# A nanobody against an archaeal HTH bat-type domain-containing protein

We begin with a nanobody that rests against a mostly helical face of its target, an HTH bat-type domain-containing protein from Archaea, using all three CDR loops and part of its framework.

The target: MREVQLVWDEPTVSNTEFGKIIETTSWFEVIAHLEVTKQGVRQLVKVKLRENMSIEQLNEISFLEIEGPMNPYPLPEPGQEGFIVAWNNHQLTVSAIGFDSIHVIPPYVINDEGIRITVRGLPHGVSGFLKAARVLMPPDHVKVTDLTELKENLADVLTEKQLEIAVLAVNSGYYNQPREISKKELSEITGIPRSTLQEHLAKAEATLVKHAVQSHLSK

The starting nanobody: QVQLVESGGGLVQAGGSLRLSCAASGYTGEPDFMGWFRQAPGKEREGVAAMLLSSDRTLYADSVKGRFTISRDKGKNTVYLQMDSLKPEDTATYYCAAAEDSTSYDDKMQWGQGTQVTVSS

Modelled complex:
Amino acid sequence: MREVQLVWDEPTVSNTEFGKIIETTSWFEVIAHLEVTKQGVRQLVKVKLRENMSIEQLNEISFLEIEGPMNPYPLPEPGQEGFIVAWNNHQLTVSAIGFDSIHVIPPYVINDEGIRITVRGLPHGVSGFLKAARVLMPPDHVKVTDLTELKENLADVLTEKQLEIAVLAVNSGYYNQPREISKKELSEITGIPRSTLQEHLAKAEATLVKHAVQSHLSK
Amino acid sequence: QVQLVESGGGLVQAGGSLRLSCAASGYTGEPDFMGWFRQAPGKEREGVAAMLLSSDRTLYADSVKGRFTISRDKGKNTVYLQMDSLKPEDTATYYCAAAEDSTSYDDKMQWGQGTQVTVSS
């Protein structure tokens, strides 16, 4: 198992289509992946628009499509913070998905300092992703860590969908005390039906609690 | 001993086409990655196009997307770069690069000697 941190500094980002994100927003934080396919990733994003920029300008970026939130949850106005749902089909994003043995770990941020992401997986998949990055958008810094022992990997105990929904709930503050977002709000922002959120969270909770207790008892 | 042999460079008018090829030898099996990078005088080497050979997935830099096409001859470890609608800014030395399977944890690539592409206006 290998973990890689990739960093692109702002000047490098400005020379790519990702530079348009920095021009439009002062903060663009992918907090969860809502749907992952071979064609792209649907992302829940926490944004802050620059004072003179709108969601329409963000939607003009060729690899992004802003899909939500929908009424009654408002899209951010210029200068405001808020959540958006975005489809991302940039070749670098799709390359990470095309390696079955790796995943990109939310949260990650695009801002005036550039981009920093973490990728985790088997050495073959991580190496392939690094090669794709060298072609598409070479990182300024790469830090590789060999994980000689597996940390507990939730992907080994949860289904892909359960894990996606669990990450969404954690990163949005659903499990915070006090809770920072309701299932109703998550459903409205993301377009995921409330019953679907309930089902997957209930299954993930049950699986994780049983796994944690069994791991403790077998020590 | 791994070797990359490039061919197909030359001088062409803007709007014209060239086809580059790169043959890799000395790999025990199929390399994991083959692709093209370029370097213009005074600039950093940049990626152009590549193929991830295990999946046949193709990658293109934004500046060449829609104009260049990478392809391969399966079984010969050879990749081709069809360059159409060439522009003066495509002028550079084009380098073939290849990397073997993930058993190489240092992410090193082997490089060809380069072939010159010059696009005149």

Numbering runs sequentially along each chain and follows no antibody scheme. The binder's Phe33, Phe37 and Ala50 gather around target Val135, its Leu52 meets target Phe99, and its Leu59 covers target Ala132 and Leu136. From CDR3, Asp107 and Met109 reach target Lys131 and Arg134, respectively. Nothing here is measured: structures and outcomes alike are computed. Each variant is built on the best design so far, the incumbent, and compared with it.

1. Owing to the substitution of phenylalanine 33 to tyrosine, the complex is predicted to weaken. Either ring at this CDR1 position lies against target Lys131 and Val135, and binder Arg57 even gains a hydrogen bond to the backbone of target Val94. The contacts don't explain the loss, though a hydroxyl may be costly to bury here.

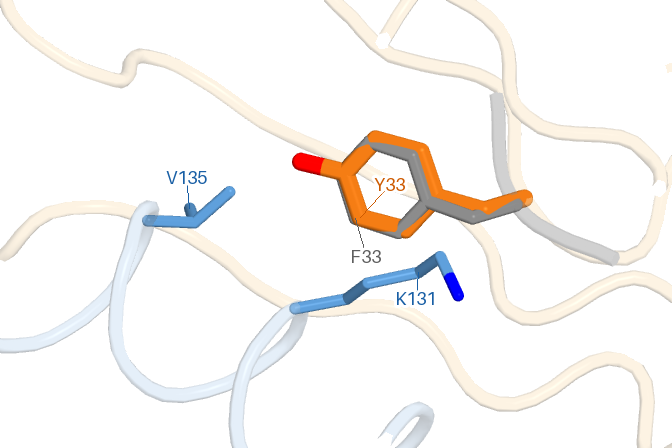
Phenylalanine 33 to tyrosine, with the old side chain gray, the new one orange, and target Lys131 and Val135 blue. These views use one predicted model apiece and draw its polar contacts as dashes; the text goes by what most predictions agree on, which may be fewer bonds.

2. The binder bearing tyrosine 105 to glycine and aspartate 107 to tyrosine is expected to engage the target far less tightly than the incumbent does. Beforehand, in CDR3, Tyr105 grazes target Arg2 and Asp107 forms a salt bridge with target Lys131. Afterward, the binder cannot be placed reliably. Added flexibility, added bulk or lost charge could each contribute.

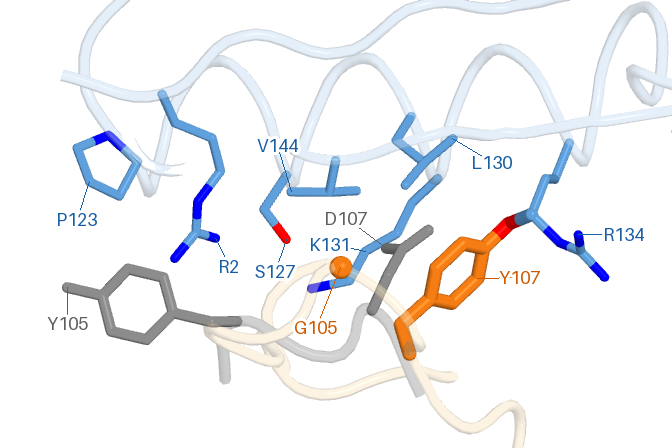
Tyrosine 105 to glycine and aspartate 107 to tyrosine, with target residues including Arg2, Lys131 and Arg134.

3. Engineered into the incumbent, alanine 50 to leucine loosens predicted binding. This CDR2 residue keeps target Val135 and adds Lys131, but binder Phe33 leaves Val135 for target Phe99 and Gly128. The larger side chain seems to crowd its neighbor out of place.

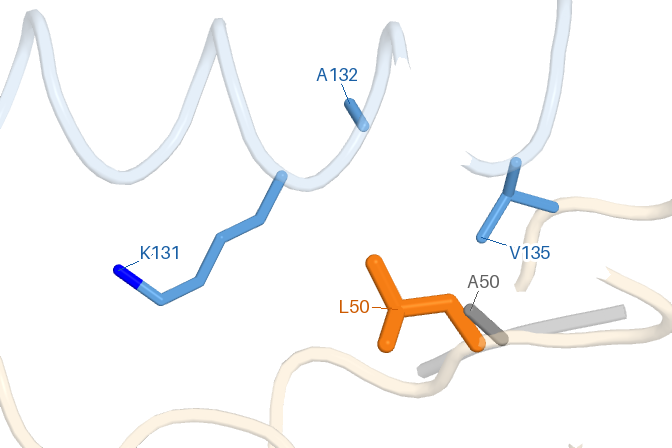
Alanine 50 to leucine, beside target Lys131, Ala132 and Val135.

4. Should we change serine 54 to aspartate and arginine 57 to phenylalanine, recognition of the target is predicted to deteriorate. Both original CDR2 residues only skim the surface, whereas Asp54 hydrogen-bonds to target His124 and Phe57 rests on target Ser95. These closer contacts don't account for the decline, and we cannot assign it to either substitution.

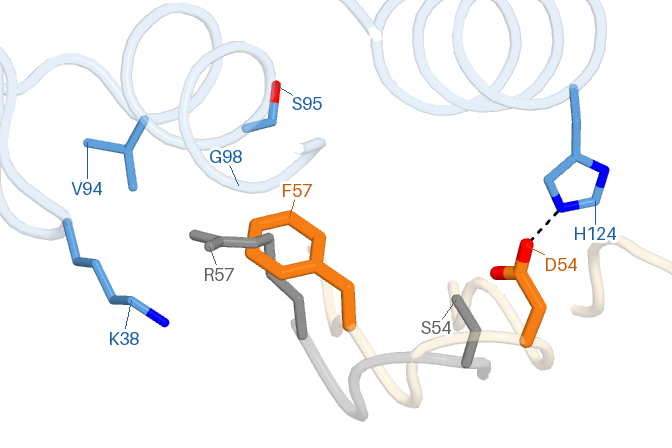
Serine 54 to aspartate and arginine 57 to phenylalanine, near target Val94, Ser95, Gly98 and His124.

5. For the variant with leucine 59 to tyrosine and aspartate 107 to methionine, computed affinity falls steeply. In the incumbent, CDR2's Leu59 fits against target Ala132 and Leu136, and Asp107 pairs with target Lys131. The variant has no dependable binding arrangement. Tyrosine may be too large for that nonpolar patch, but its effect isn't isolated.

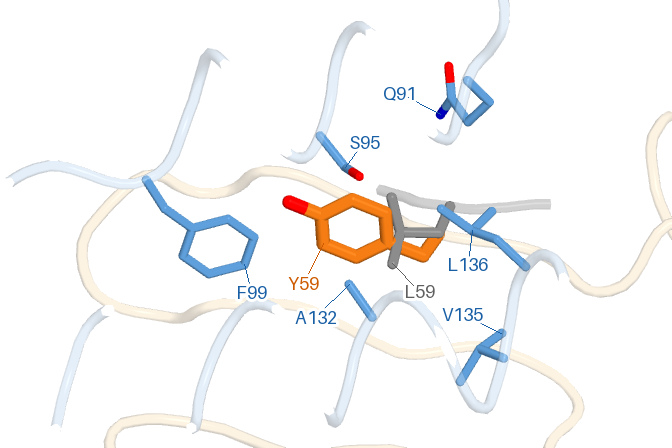
Leucine 59 to tyrosine, among target residues including Ala132, Val135 and Leu136.

6. With aspartate 32 changed to glutamate, the modelled complex stays about as stable as before. A light touch on target His124 and Lys131 becomes firmer contact with His124. Extending the same charge from CDR1 apparently buys little, so the starting design remains the incumbent.

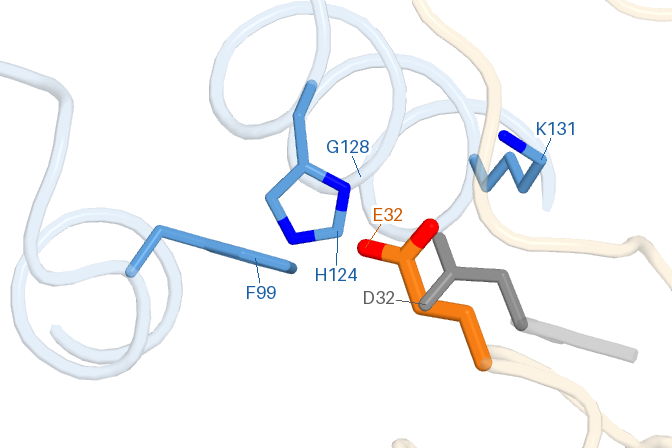
Aspartate 32 to glutamate, with target Phe99, His124, Gly128 and Lys131.

7. The binder bearing phenylalanine 33 to arginine is predicted to engage the target much less tightly. The ring against target Lys131 and Val135 is gone, and no convincing placement emerges. A positive charge probably suits neither the lysine nor the nonpolar valine.

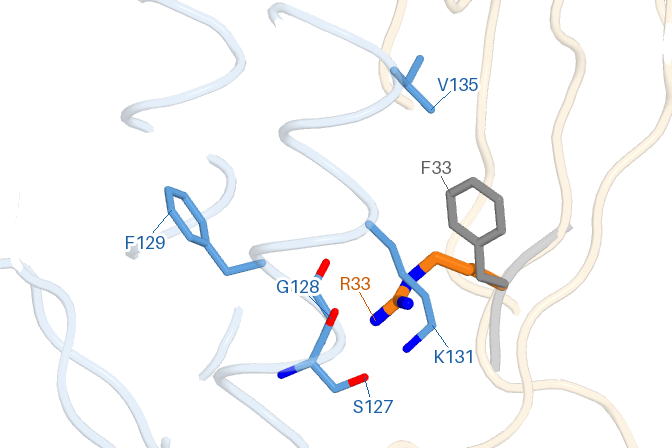
Phenylalanine 33 to arginine, laid onto the earlier design's pose, near target Lys131 and Val135.

8. Engineered in together, arginine 57 to isoleucine and methionine 109 to phenylalanine tighten predicted binding. Where arginine only brushes the target, Ile57 settles on target Gly98 and Phe99. Phe109 keeps methionine's contact with target Arg134 and adds Lys131, plausibly lying along their hydrocarbon stems. Binder Leu59 also reaches target Val135, and binder Asp107 gains a backbone hydrogen bond with target Arg134. Better nonpolar packing is a likely reason, though the credit belongs to the pair. Both go forward in our new incumbent.

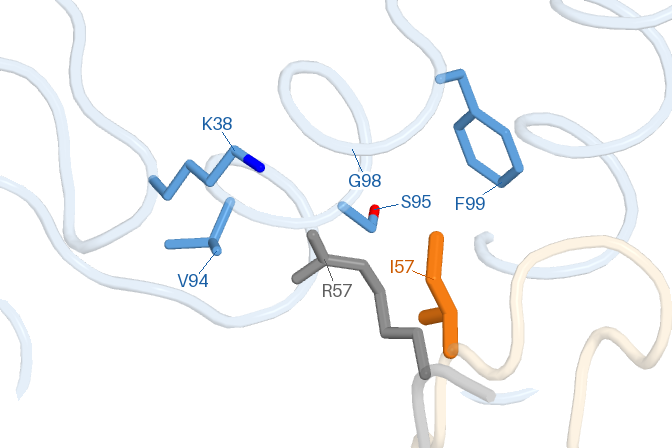
Arginine 57 to isoleucine, near target Val94, Ser95, Gly98 and Phe99.

9. Should we now change phenylalanine 33 to tyrosine in this new background, recognition is expected to deteriorate sharply. The ring still meets target Lys131 and Val135, but the contacts just gained by binder Leu59 and Asp107 disappear, as does one between binder Asp62 and target Glu17. In both backgrounds, then, the hydroxyl appears unwelcome.

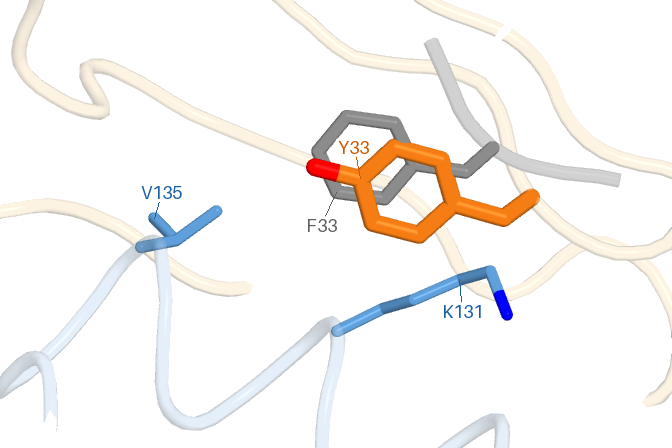
Phenylalanine 33 to tyrosine, beside target Lys131 and Val135.

10. For the serine 102 to asparagine variant, predicted affinity stays roughly level. This CDR3 position trades a backbone hydrogen bond with target Ser127 for a glancing touch. Binder Ile57 also loses target Phe99, and binder Asp62 loses target Glu17. These contacts seem dispensable, but with nothing gained, serine stays.

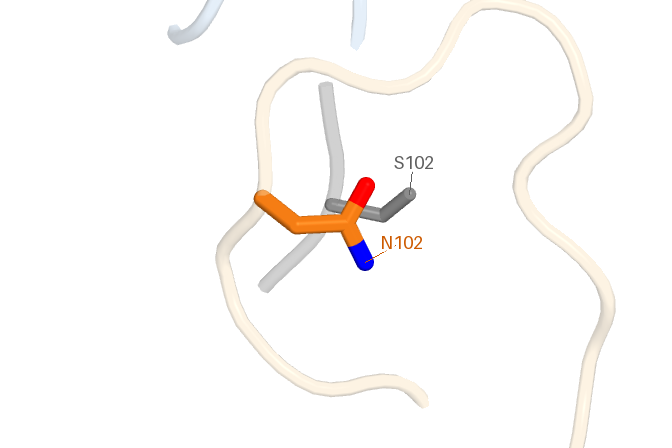
Serine 102 to asparagine, with no target residue close enough to draw.

11. Owing to aspartate 32 to leucine and tyrosine 105 to aspartate, the modelled complex weakens. In this incumbent, Asp32 makes a salt bridge with target Lys131 and Tyr105 leans on target Leu130. Their replacements hardly reach the surface, and contacts from binder Leu59, Asp62 and Ser102 also lapse. Losing either the charge pair or the ring could be responsible.

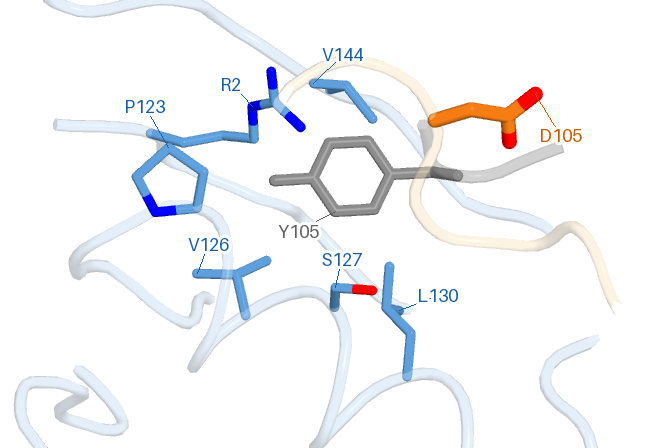
Tyrosine 105 to aspartate, with target residues including Arg2, Pro123 and Leu130.

12. The binder bearing leucine 59 to glutamate is expected to hold the target far less tightly. Leucine nestles among target Ala132, Val135 and Leu136, whereas with glutamate the binder's position becomes uncertain. Burying a carboxylate there would strip away its water without supplying a partner, which probably explains the loss.

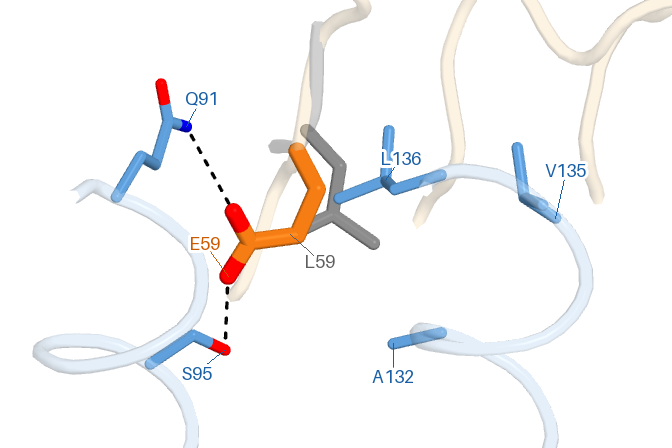
Leucine 59 to glutamate, with target Gln91, Ser95, Ala132, Val135 and Leu136.

13. Engineered into the incumbent, serine 54 to isoleucine roughly preserves predicted binding. Serine just grazes target His124, isoleucine finds no lasting contact, and binder Asp62 again slips off target Glu17. The position seems too peripheral to reward a hydrophobic group, and the incumbent stands.

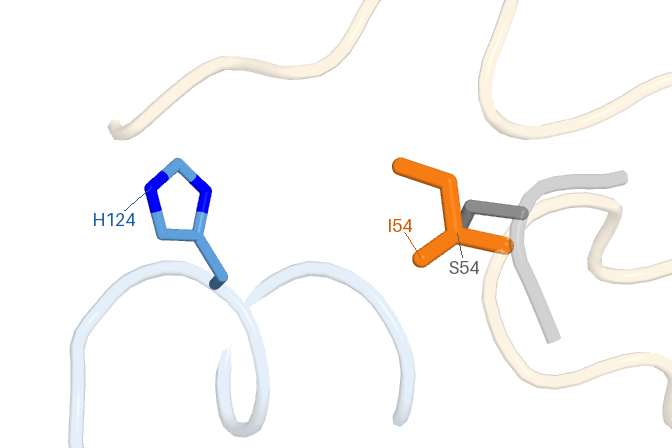
Serine 54 to isoleucine, with target His124.

14. Should we change leucine 52 to isoleucine and aspartate 107 to proline, recognition is predicted to continue essentially unaltered. In CDR2, residue 52 shifts from target Phe99 to Ala132. Proline gives up aspartate's salt bridge, by now with target Arg134, but keeps the backbone hydrogen bond there and presses on target Lys131. Nearby CDR3 residues gain contacts with target Ser127 and Pro123 and lose a bond with Arg2. The charge at 107 thus looks replaceable, at least in this pairing. Neither substitution is kept.

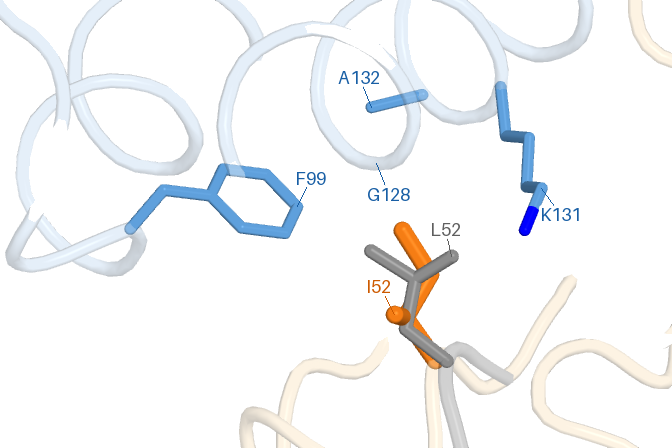
Leucine 52 to isoleucine, among target Phe99, Gly128, Lys131 and Ala132.

15. For the aspartate 101 to glutamine variant, computed affinity rises. Locally, a hydrogen bond to target His124 gives way to packing against it. Farther along CDR3, Tyr105 gains hydrogen bonds to the backbones of target Arg2 and Gly121 and contact with Leu122. That anchoring seems to outweigh binder Ile57 losing target Gly98 and Phe99, and binder Leu59 losing target Val135. This variant becomes the incumbent.

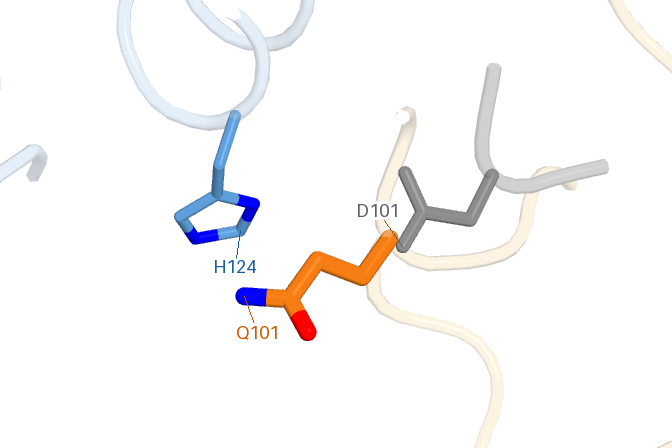
Aspartate 101 to glutamine, beside target His124.

16. Owing to aspartate 106 to leucine, the complex is predicted to weaken greatly. Aspartate has a backbone hydrogen bond with target Ser127, while leucine makes no consistent contact. Binder Tyr105 loses its new hydrogen bonds and framework Phe37 loses target Arg134, although binder Ile57 regains target Gly98. We may infer that Asp106 helps hold CDR3 in shape, and it stays.

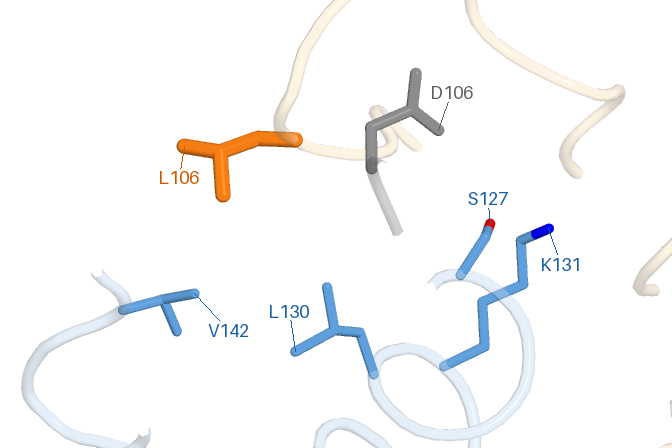
Aspartate 106 to leucine, with target Ser127, Leu130, Lys131 and Val142.

The best design overall is therefore variant 15, carrying arginine 57 to isoleucine, aspartate 101 to glutamine and methionine 109 to phenylalanine. It is predicted to bind far better than the start, with a confidently modelled interface.

Its sequence: QVQLVESGGGLVQAGGSLRLSCAASGYTGEPDFMGWFRQAPGKEREGVAAMLLSSDITLYADSVKGRFTISRDKGKNTVYLQMDSLKPEDTATYYCAAAEQSTSYDDKFQWGQGTQVTVSS

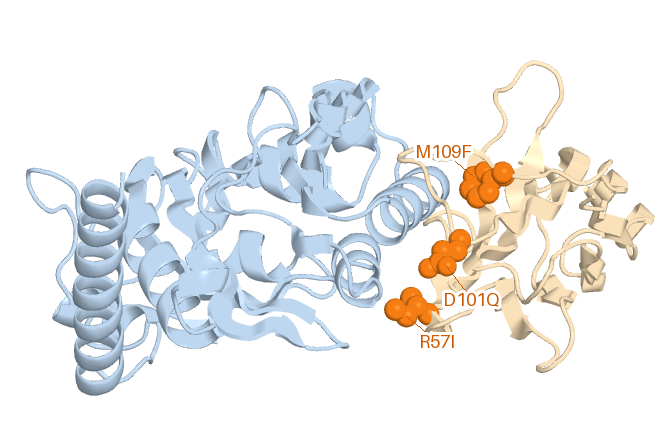
The whole final complex, with the target pale blue, the binder pale orange and the side chains that differ from the start as orange spheres.

So what does this target want? The predictions favor a closely fitted nonpolar surface over target Ala132, Val135 and Leu136: phenylalanine at binder position 33, a small residue at 50 and leucine at 59, with Phe37 alongside. They also favor isoleucine at 57 together with phenylalanine at 109, whose ring lies against target Lys131 and Arg134. Elsewhere in CDR3, they prefer glutamine at 101 and aspartate at 106, an arrangement in which Tyr105 bonds to the target's backbone.

Binder positions 32, 54 and 102 each tolerate a substitution without predicted benefit, and 107 accepts proline alongside isoleucine at 52. The changes to avoid, on these predictions, are charge in the nonpolar center at 33 or 59, a hydroxyl on the ring at 33, extra bulk at 50, and substitutions that unseat Tyr105 and its loop.